Engineer: The target is a putative neutral zinc metallopeptidase from Anaerococcus tetradius: MQLLQRWRSDFTLAYVLAHEVGHHVQNQLGIIKQTSELRKKLSVTDYNRVSVAKELQADYFAGLFAYYLKEKGYLEAGDIEEAMNVASTIGDDRIQEMARRNVYVDSFTHGSSEQIKEAFELGFKYHDINHSMKFFDDL

The starting nanobody, numbered sequentially along its chain, is: QVQLQESGGGLVQPGGSLRLSCAASGFTSGALFMRWYRQAPGEEREFVAFISRSGRLKNYADSVKGRFTISRDNGKNTLYLQMNSLKPEDTAVYFCVANDVYSGDSWGQGTQVTVSS

Structure prediction before any mutation:
């Protein structure tokens, strides 16, 4: 057994894994190919906007997976609220990581942690692919 | 079944202008990004311009910057390319390209632009 409890809670590992599975779904949908092609064409600032949208869609898919886990009986009544708290915490860590790497943080405006939590909530609520596309609407 | 239909090509003198249109239909979730490519005789297809769904993100090949303007009308699901100050080297078949989440990249049939010297 490997417990990656260096993060803040027992749900932090589960969230990180669900988010990364979300990137796998994006790869199967062609999102990764489309967005990575833009890296060569866009300024750093403009590509950061695309990257944020991609990351929020992965958080949506984490919520989608939480929905299916709940439907299968693997989640307890309070687990969804705890997952949302983990999402906010991970969002704050991403902002601090970007600042430490001297990356422009304009794409992480006030409420960035709130955006991650909302993305997860929408994924849990709608649990479909079509609603996951909303994060690209403002690009 | 995604459908893209270009129009607006033709013969024009150097320094002239043309406006290309691409009518798009059949997308499940709408096109995420739309692009123009072109292909001159005997050459590979070449990127011309790209526009995001909202129109806020645009990018152009260096060879057309300042002369071409990409835009889209999401209400009509139509992509445009305004081409000004045309040069003989702009002569090519111009293709509209769009991506759908479920269908992948779709290409139009192309429209010929000829700039005679």
């Amino acid at each position: 057994m490997q417990l990656l409890q260096r993060w803040r809670s027992d749900f932090t590992l589960a969230y990180v894994l669900a988010h990364e599975v979300g990137h796998h779904v994006q790869n199967q949908l062609g999102i990764i190919k489309q967005t990575s092609e833009l890296r060569k064409k866009l300024s750093v600032t403009d590509y950061n906007r695309v990257s944020v949208a991609k990351e929020l869609q992965a958080d949506y898919f984490a919520g989608l997976f939480a929905y299916y886990l709940k439907e299968k009986g693997y989640l307890e009544a309070g687990d969804i609220e705890e997952a949302m708290n983990v999402a906010s915490t991970i969002g704050d860590d991403r902002i601090q990581e970007m600042a430490r790497r001297n990356v422009y943080v304009d794409s992480f405006t006030h409420g960035s942690s709130e955006q991650i939590k909302e993305a997860f909530e929408l994924g849990f609520k709608y649990h479909d692919i079509n609603h996951s596309m909303k994060f690209f609407d403002d690009l | 079944q995604v459908q893209l239909q270009e129009s607006g090509g033709g013969l024009v003198q150097p320094g002239g202008s043309l406006r290309l249109s691409c009518a798009a239909s059949g997308f499940t979730s709408g096109a995420l990004f739309m692009r123009w490519y072109r292909q001159a005789p005997g050459e590979e297809r070449e990127f011309v311009a790209f526009i995001s769904r909202s129109g806020r993100l645009k990018n152009y090949a260096d060879s057309v910057k300042g002369r071409f303007t990409i835009s889209r009308d999401n209400g009509k699901n139509t992509l445009y390319l305004q081409m000004n100050s045309l040069k003989p080297e702009d002569t090519a078949v111009y293709f509209c390209v769009a991506n759908d989440v479920y269908s992948g990249d779709s290409w139009g049939q192309g429209t010929q632009v000829t700039v005679s010297s």

Analyst: Every structure and binding change here is a computational prediction, unconfirmed by measurement.

Engineer: Is R56N+L57H likely to make the binder stickier?

Analyst: No, likely less sticky. In CDR2, R56 lies near the target's like-charged R49, while L57 rests against target D46 and L139. Asparagine should ease the repulsion, but histidine puts a polar ring in place of a greasy side chain. The mutant has no reliable pose, so neither edit can be singled out.

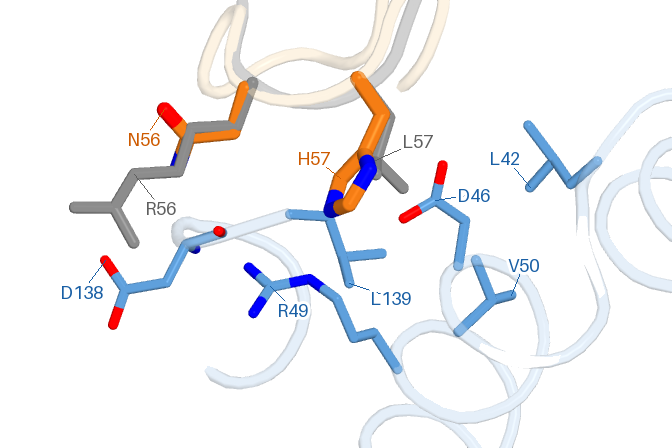
R56N+L57H overlaid on the earlier pose near target D46, R49 and L139, with old side chains gray, new ones orange and target residues blue. Dashes in these pictures mark polar contacts in a single prediction; the text follows the consensus of the predictions, so the two can differ.

Engineer: Does S54W+G55T bind less well than the current lead?

Analyst: Yes, less well, by prediction. The binder's S54 touches target D138 and hydrogen-bonds to the backbone of L139, the last residue of the target sequence. Neighboring G55 only grazes L139. The mutant's placement is uncertain, but extra bulk may crowd this close approach or distort the CDR2 turn.

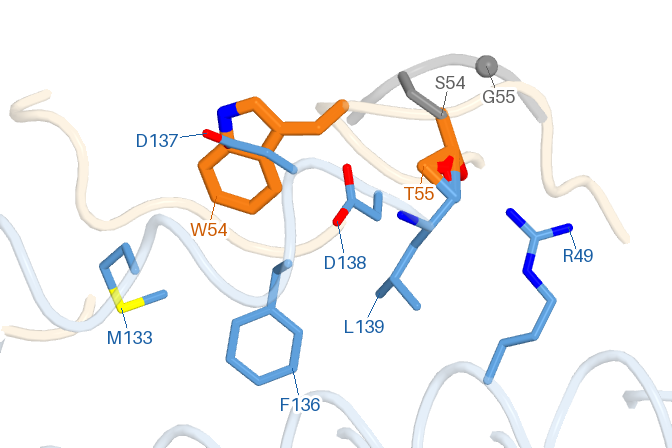
S54W+G55T beside target D137, D138 and L139.

Engineer: What is the verdict on N59E: tighter, looser or the same?

Analyst: Looser, as modelled. N59 in CDR2 lies against target K41 and hydrogen-bonds to its backbone. Glutamate might seem a natural partner for lysine, but it cannot donate a hydrogen bond to a backbone carbonyl as asparagine can. That could matter, though there is no dependable pose to check.

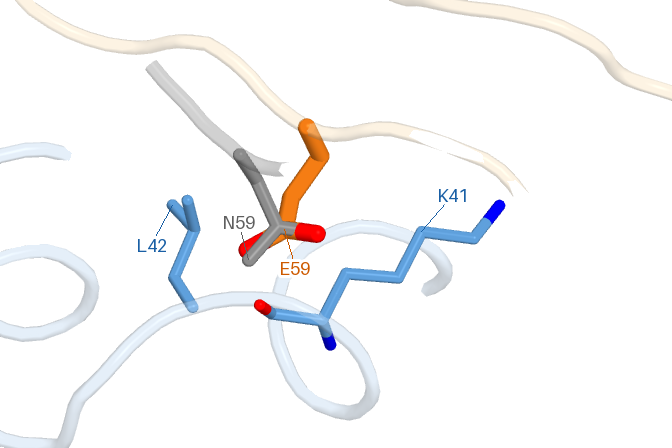
N59E beside target K41 and L42.

Engineer: Is L57H+V101L likely to improve the grip?

Analyst: No, it likely weakens it. Histidine again replaces the leucine facing target D46 and L139. In CDR3, V101 sits against target L29 and M133, and leucine keeps that side chain hydrophobic while changing its reach. With no trustworthy complex, the shared L57H is a suspect, but V101L may also contribute.

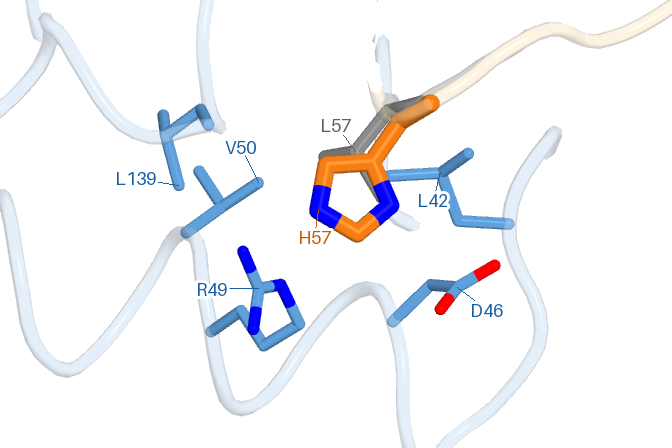
L57H overlaid on the earlier pose among target L42, D46 and L139.

Engineer: Does G55L+V101F bind less well?

Analyst: Yes, it is expected to. The binder's G55 gains a side chain beside target L139, and V101 becomes an aromatic ring facing target L29 and M133. No clear binding arrangement emerges. The turn may need glycine's flexibility, or the ring may be too large.

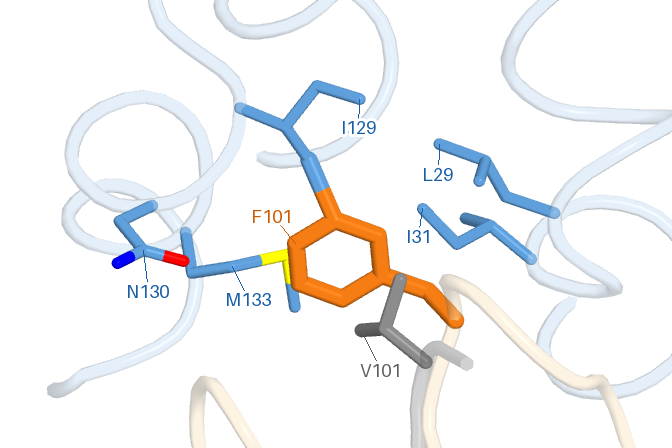
V101F near target L29, I129 and M133.

Engineer: Tighter, looser or the same for F50W+S54R?

Analyst: Predicted looser. F50 in CDR2 covers the target's L38 and L42, a good hydrophobic match that tryptophan could overfill. Arginine at binder position 54 offers positive charge near target D137 and D138, but also much more bulk than serine. The pose is unresolved, so either could be responsible.

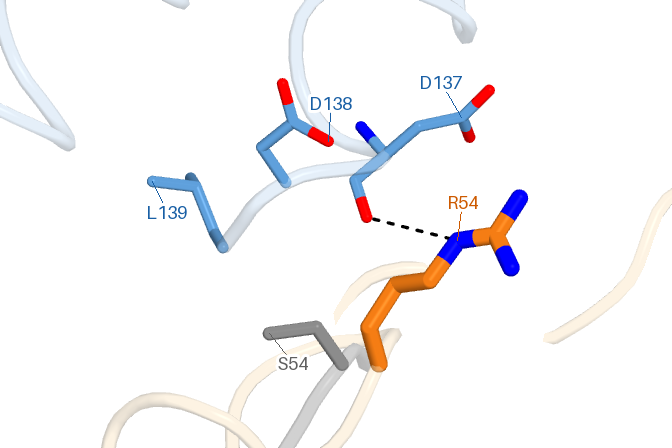
S54R beside target D137, D138 and L139.

Engineer: Would N99L+V101Y make it stickier?

Analyst: No, likely less sticky. N99 in CDR3 touches and hydrogen-bonds to target Q34, and a leucine side chain cannot make that bond. Tyrosine enlarges V101 against target L29 and M133. There is no convincing pose, but each larger residue at 101 so far belongs to a mutant predicted to bind worse.

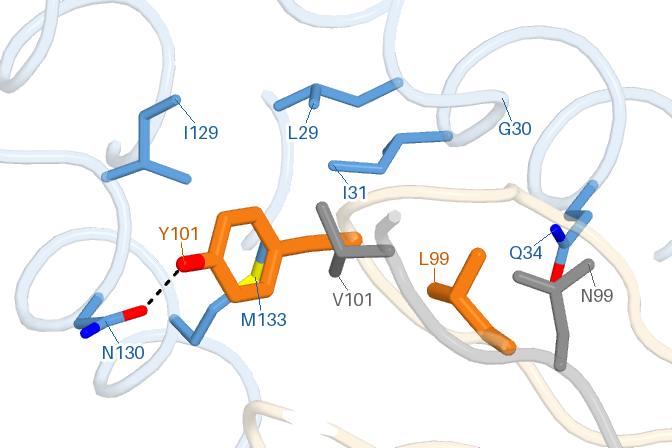
N99L+V101Y near target L29, Q34 and M133.

Engineer: Does R53M+L57H bind less well than the current lead?

Analyst: Yes, in the prediction. R53 in CDR2 forms a salt bridge with target D137, which neutral methionine cannot replace. The complex is too uncertain to read, and L57H, facing target D46 and L139, is present again, so the salt bridge's value is not isolated.

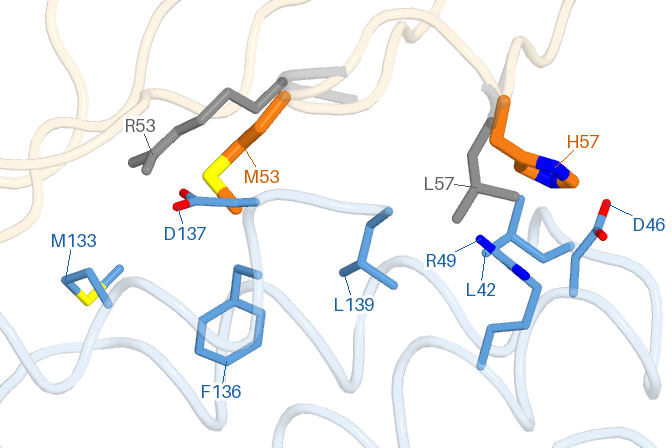
R53M+L57H overlaid on the earlier pose near target D46, D137 and L139.

Engineer: What is the verdict on S54G?

Analyst: Tighter, as computed, and it becomes the current lead. Glycine gives up serine's contact with target D138 and its side-chain hydrogen bond to L139, but keeps the backbone-to-backbone bond with L139.

Nearby, binder L32 gains contact with target Q34, F50 with K41, and R53 with M133, while binder L32 and V101 lose M133. Removing the side chain may let CDR2 settle more comfortably. That fits the poorer mutants with tryptophan or arginine here, although those carry other edits.

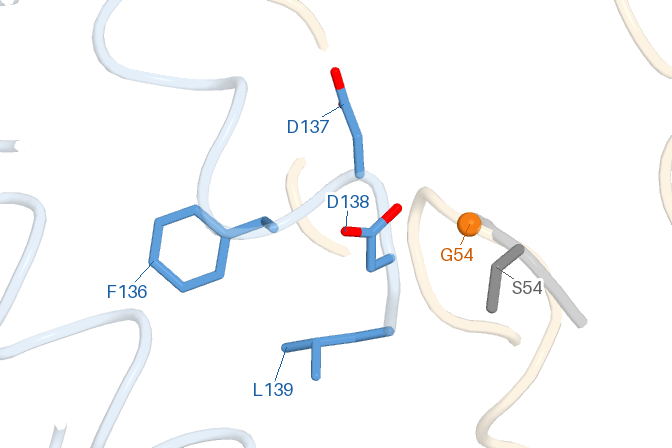
S54G beside target D137, D138 and L139.

Engineer: Is F33L+S52M likely to add stickiness?

Analyst: Yes, likely much stickier, and both edits join the current lead. In CDR1, leucine keeps phenylalanine's contacts with target Q34 and L38. In CDR2, methionine loses serine's hydrogen bond to the target's L139 backbone, but still touches that residue and now reaches L38.

A flexible hydrophobic side chain spanning those target leucines plausibly outweighs the lost bond. The smaller L33 may leave it room, but the credit belongs to the pair.

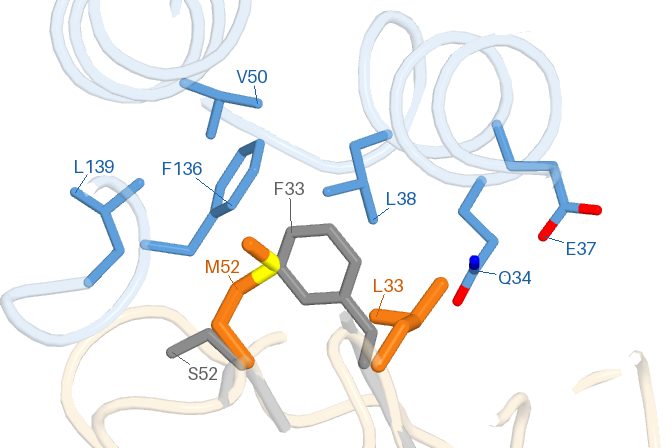
F33L+S52M near target Q34, L38 and L139.

Engineer: Does L57S+N99P bind less well?

Analyst: Yes, far less well in the prediction. Binder L57 now lies against target L42, D46 and L139, whereas serine merely brushes L139. Proline at 99 still touches target Q34 but loses asparagine's hydrogen bond.

Binder G30 and L32 gain backbone hydrogen bonds to Q34. However, L33 stops packing against it, R35 loses its salt bridge to target E37, and framework F47 leaves target K41. Stripping hydrophobic cover at 57 probably hurts, and proline may also reshape CDR3.

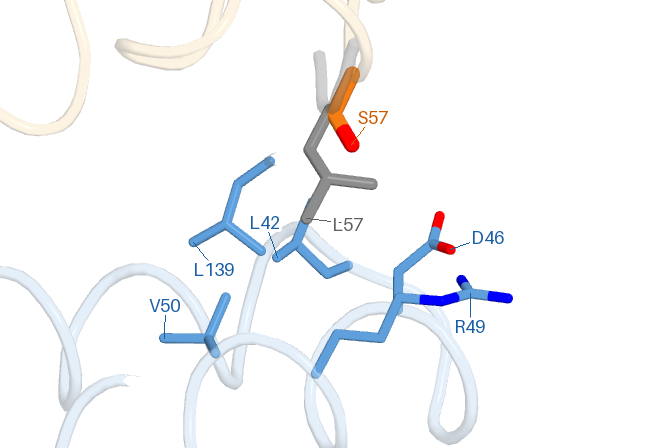
L57S near target L42, D46 and L139.

Engineer: Tighter, looser or the same with G30L+Y102G?

Analyst: Predicted tighter, and the pair carries forward. Binder position 30, in CDR1, has no consistent target contact as either glycine or leucine. In CDR3, Y102 rests on target I129, while G102 instead makes a backbone-to-backbone hydrogen bond with target L29. Binder M52 also gains target V50.

Losing the ring may let the CDR3 backbone approach the target helix, though an indirect contribution from L30 remains possible.

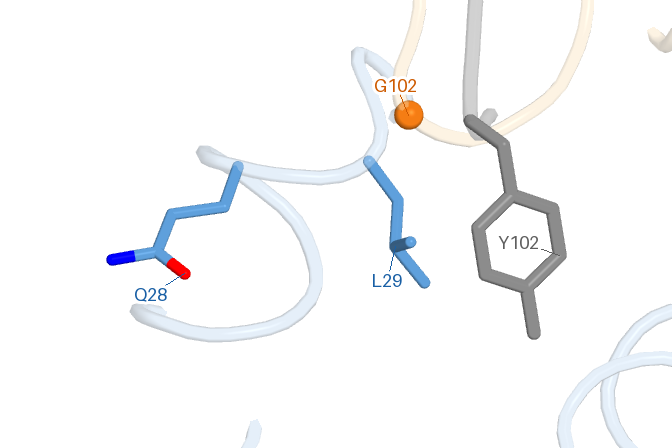
Y102G beside target Q28 and L29, with the two designs superimposed.

Engineer: Is L32S+L57V likely to be stickier?

Analyst: No, likely far less sticky. L32 in CDR1 nestles among target I31, Q34, M133 and F136, a largely hydrophobic patch ill suited to serine. Binder L57 contacts target L42, D46 and L139 and shares a backbone hydrogen bond with L139. Valine is hydrophobic too, but shorter. No credible pose remains, and shrinking both side chains probably removes too much packing.

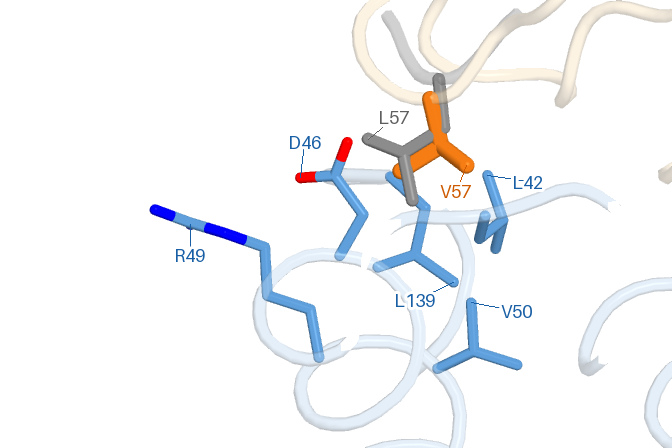
L57V near target L42, D46 and L139.

Engineer: Does L33F+R56K bind less well than the current lead?

Analyst: Yes, as modelled. Like arginine, lysine at binder position 56 touches target L139 and hydrogen-bonds to it through the backbone. Restoring F33 keeps packing on target Q34 and L38 and adds E37, but loses L33's backbone hydrogen bond to Q34.

Binder L30 gains target L29, Q34 and M133, while F47 loses K41, F50 loses L38 and M52 loses V50. The ring may shift the binder away from those contacts, although R56K cannot be cleared.

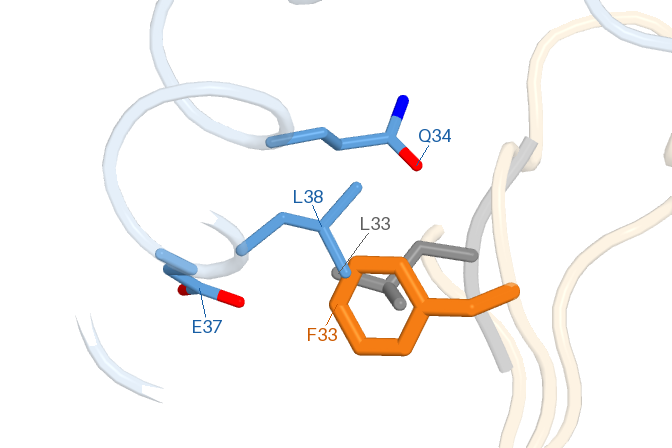
L33F beside target Q34, E37 and L38.

Engineer: What is the verdict on L33F+N99R?

Analyst: Looser, by prediction. Binder F33 again lacks the backbone bond to target Q34. R99 keeps asparagine's contact with Q34 and forms a salt bridge with target E37, but sits near the like-charged target K33. Meanwhile, binder R35 loses its own bridge to E37, so that pairing merely changes hands.

Binder L30 and L32 gain backbone bonds to Q34, and L30 reaches M133, but F47 again loses target K41 and M52 loses V50. Those repeated losses suggest that leucine fits position 33 better.

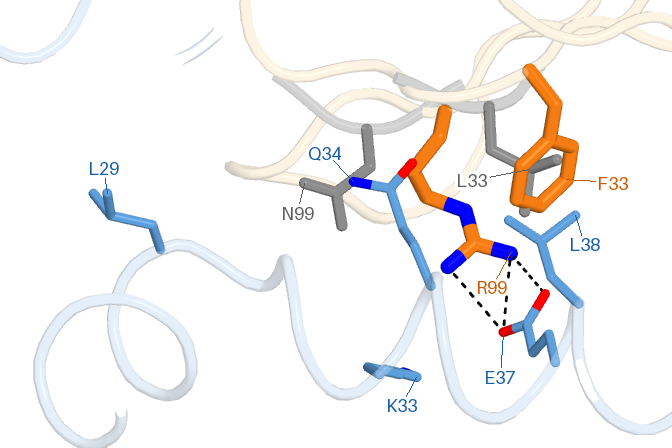
L33F+N99R near target K33, Q34, E37 and L38.

Engineer: Is N59S likely to make the binder stickier?

Analyst: No, likely about unchanged, so the current lead keeps N59. Serine preserves the hydrogen bond to the target's K41 backbone and adds packing against that residue, while binder M52 loses target V50. Set beside N59E, this suggests that a small neutral hydrogen-bond donor is enough here.

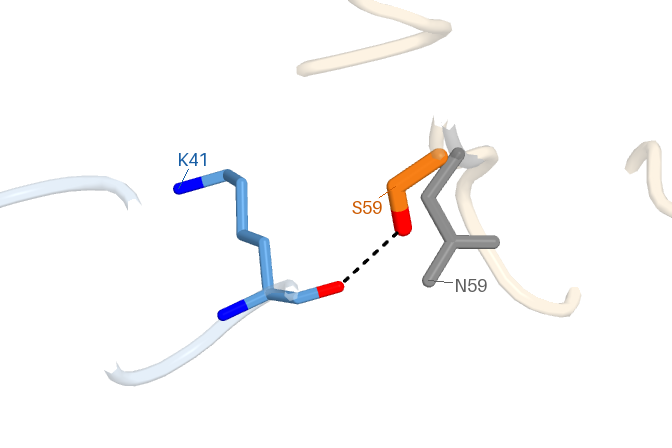
N59S beside target K41.

Engineer: Which design comes out best overall?

Analyst: The one carrying G30L+F33L+S52M+S54G+Y102G, predicted to bind far better than the start, with a confidently modelled interface: QVQLQESGGGLVQPGGSLRLSCAASGFTSLALLMRWYRQAPGEEREFVAFIMRGGRLKNYADSVKGRFTISRDNGKNTLYLQMNSLKPEDTAVYFCVANDVGSGDSWGQGTQVTVSS

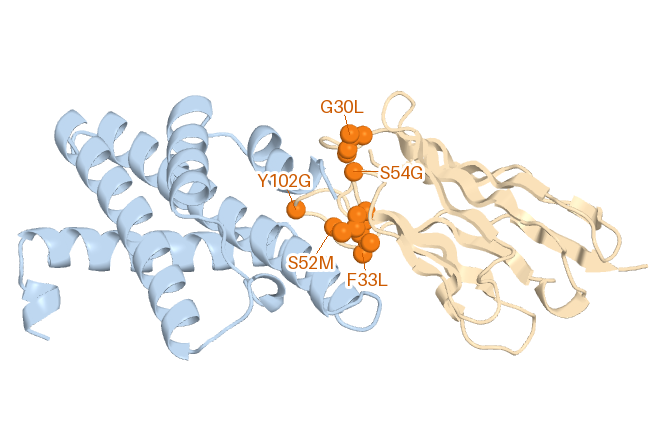
The final complex, with the target pale blue, the binder pale orange and side chains that differ from the start as orange spheres.

Engineer: What does this target want from a binder?

Analyst: The predictions favor well-fitted hydrophobic side chains. Binder L33, F50, M52 and L57 together cover the target's L38, L42, V50 and L139, with F47 against K41. Binder L32 and V101 cover the patch formed by target L29, I31, I129, M133 and F136.

They also favor close backbone approaches, with glycine at binder positions 54 and 102. Binder R56 and L57 hydrogen-bond through the backbone to target L139, as L33 does to Q34 and G102 to L29. Position 59 suits asparagine or serine for bonding to the target's K41 backbone. Salt bridges join binder R35, R53 and D105 to target E37, D137 and K33, respectively, though their individual worth is untested.

The predictions disfavor glutamate at binder position 59. With less certainty, because the edits come in pairs, they also disfavor added bulk at 50, 54, 55 and 101, phenylalanine at 33, smaller or polar residues at 32 and 57, and leucine, proline or arginine in place of N99.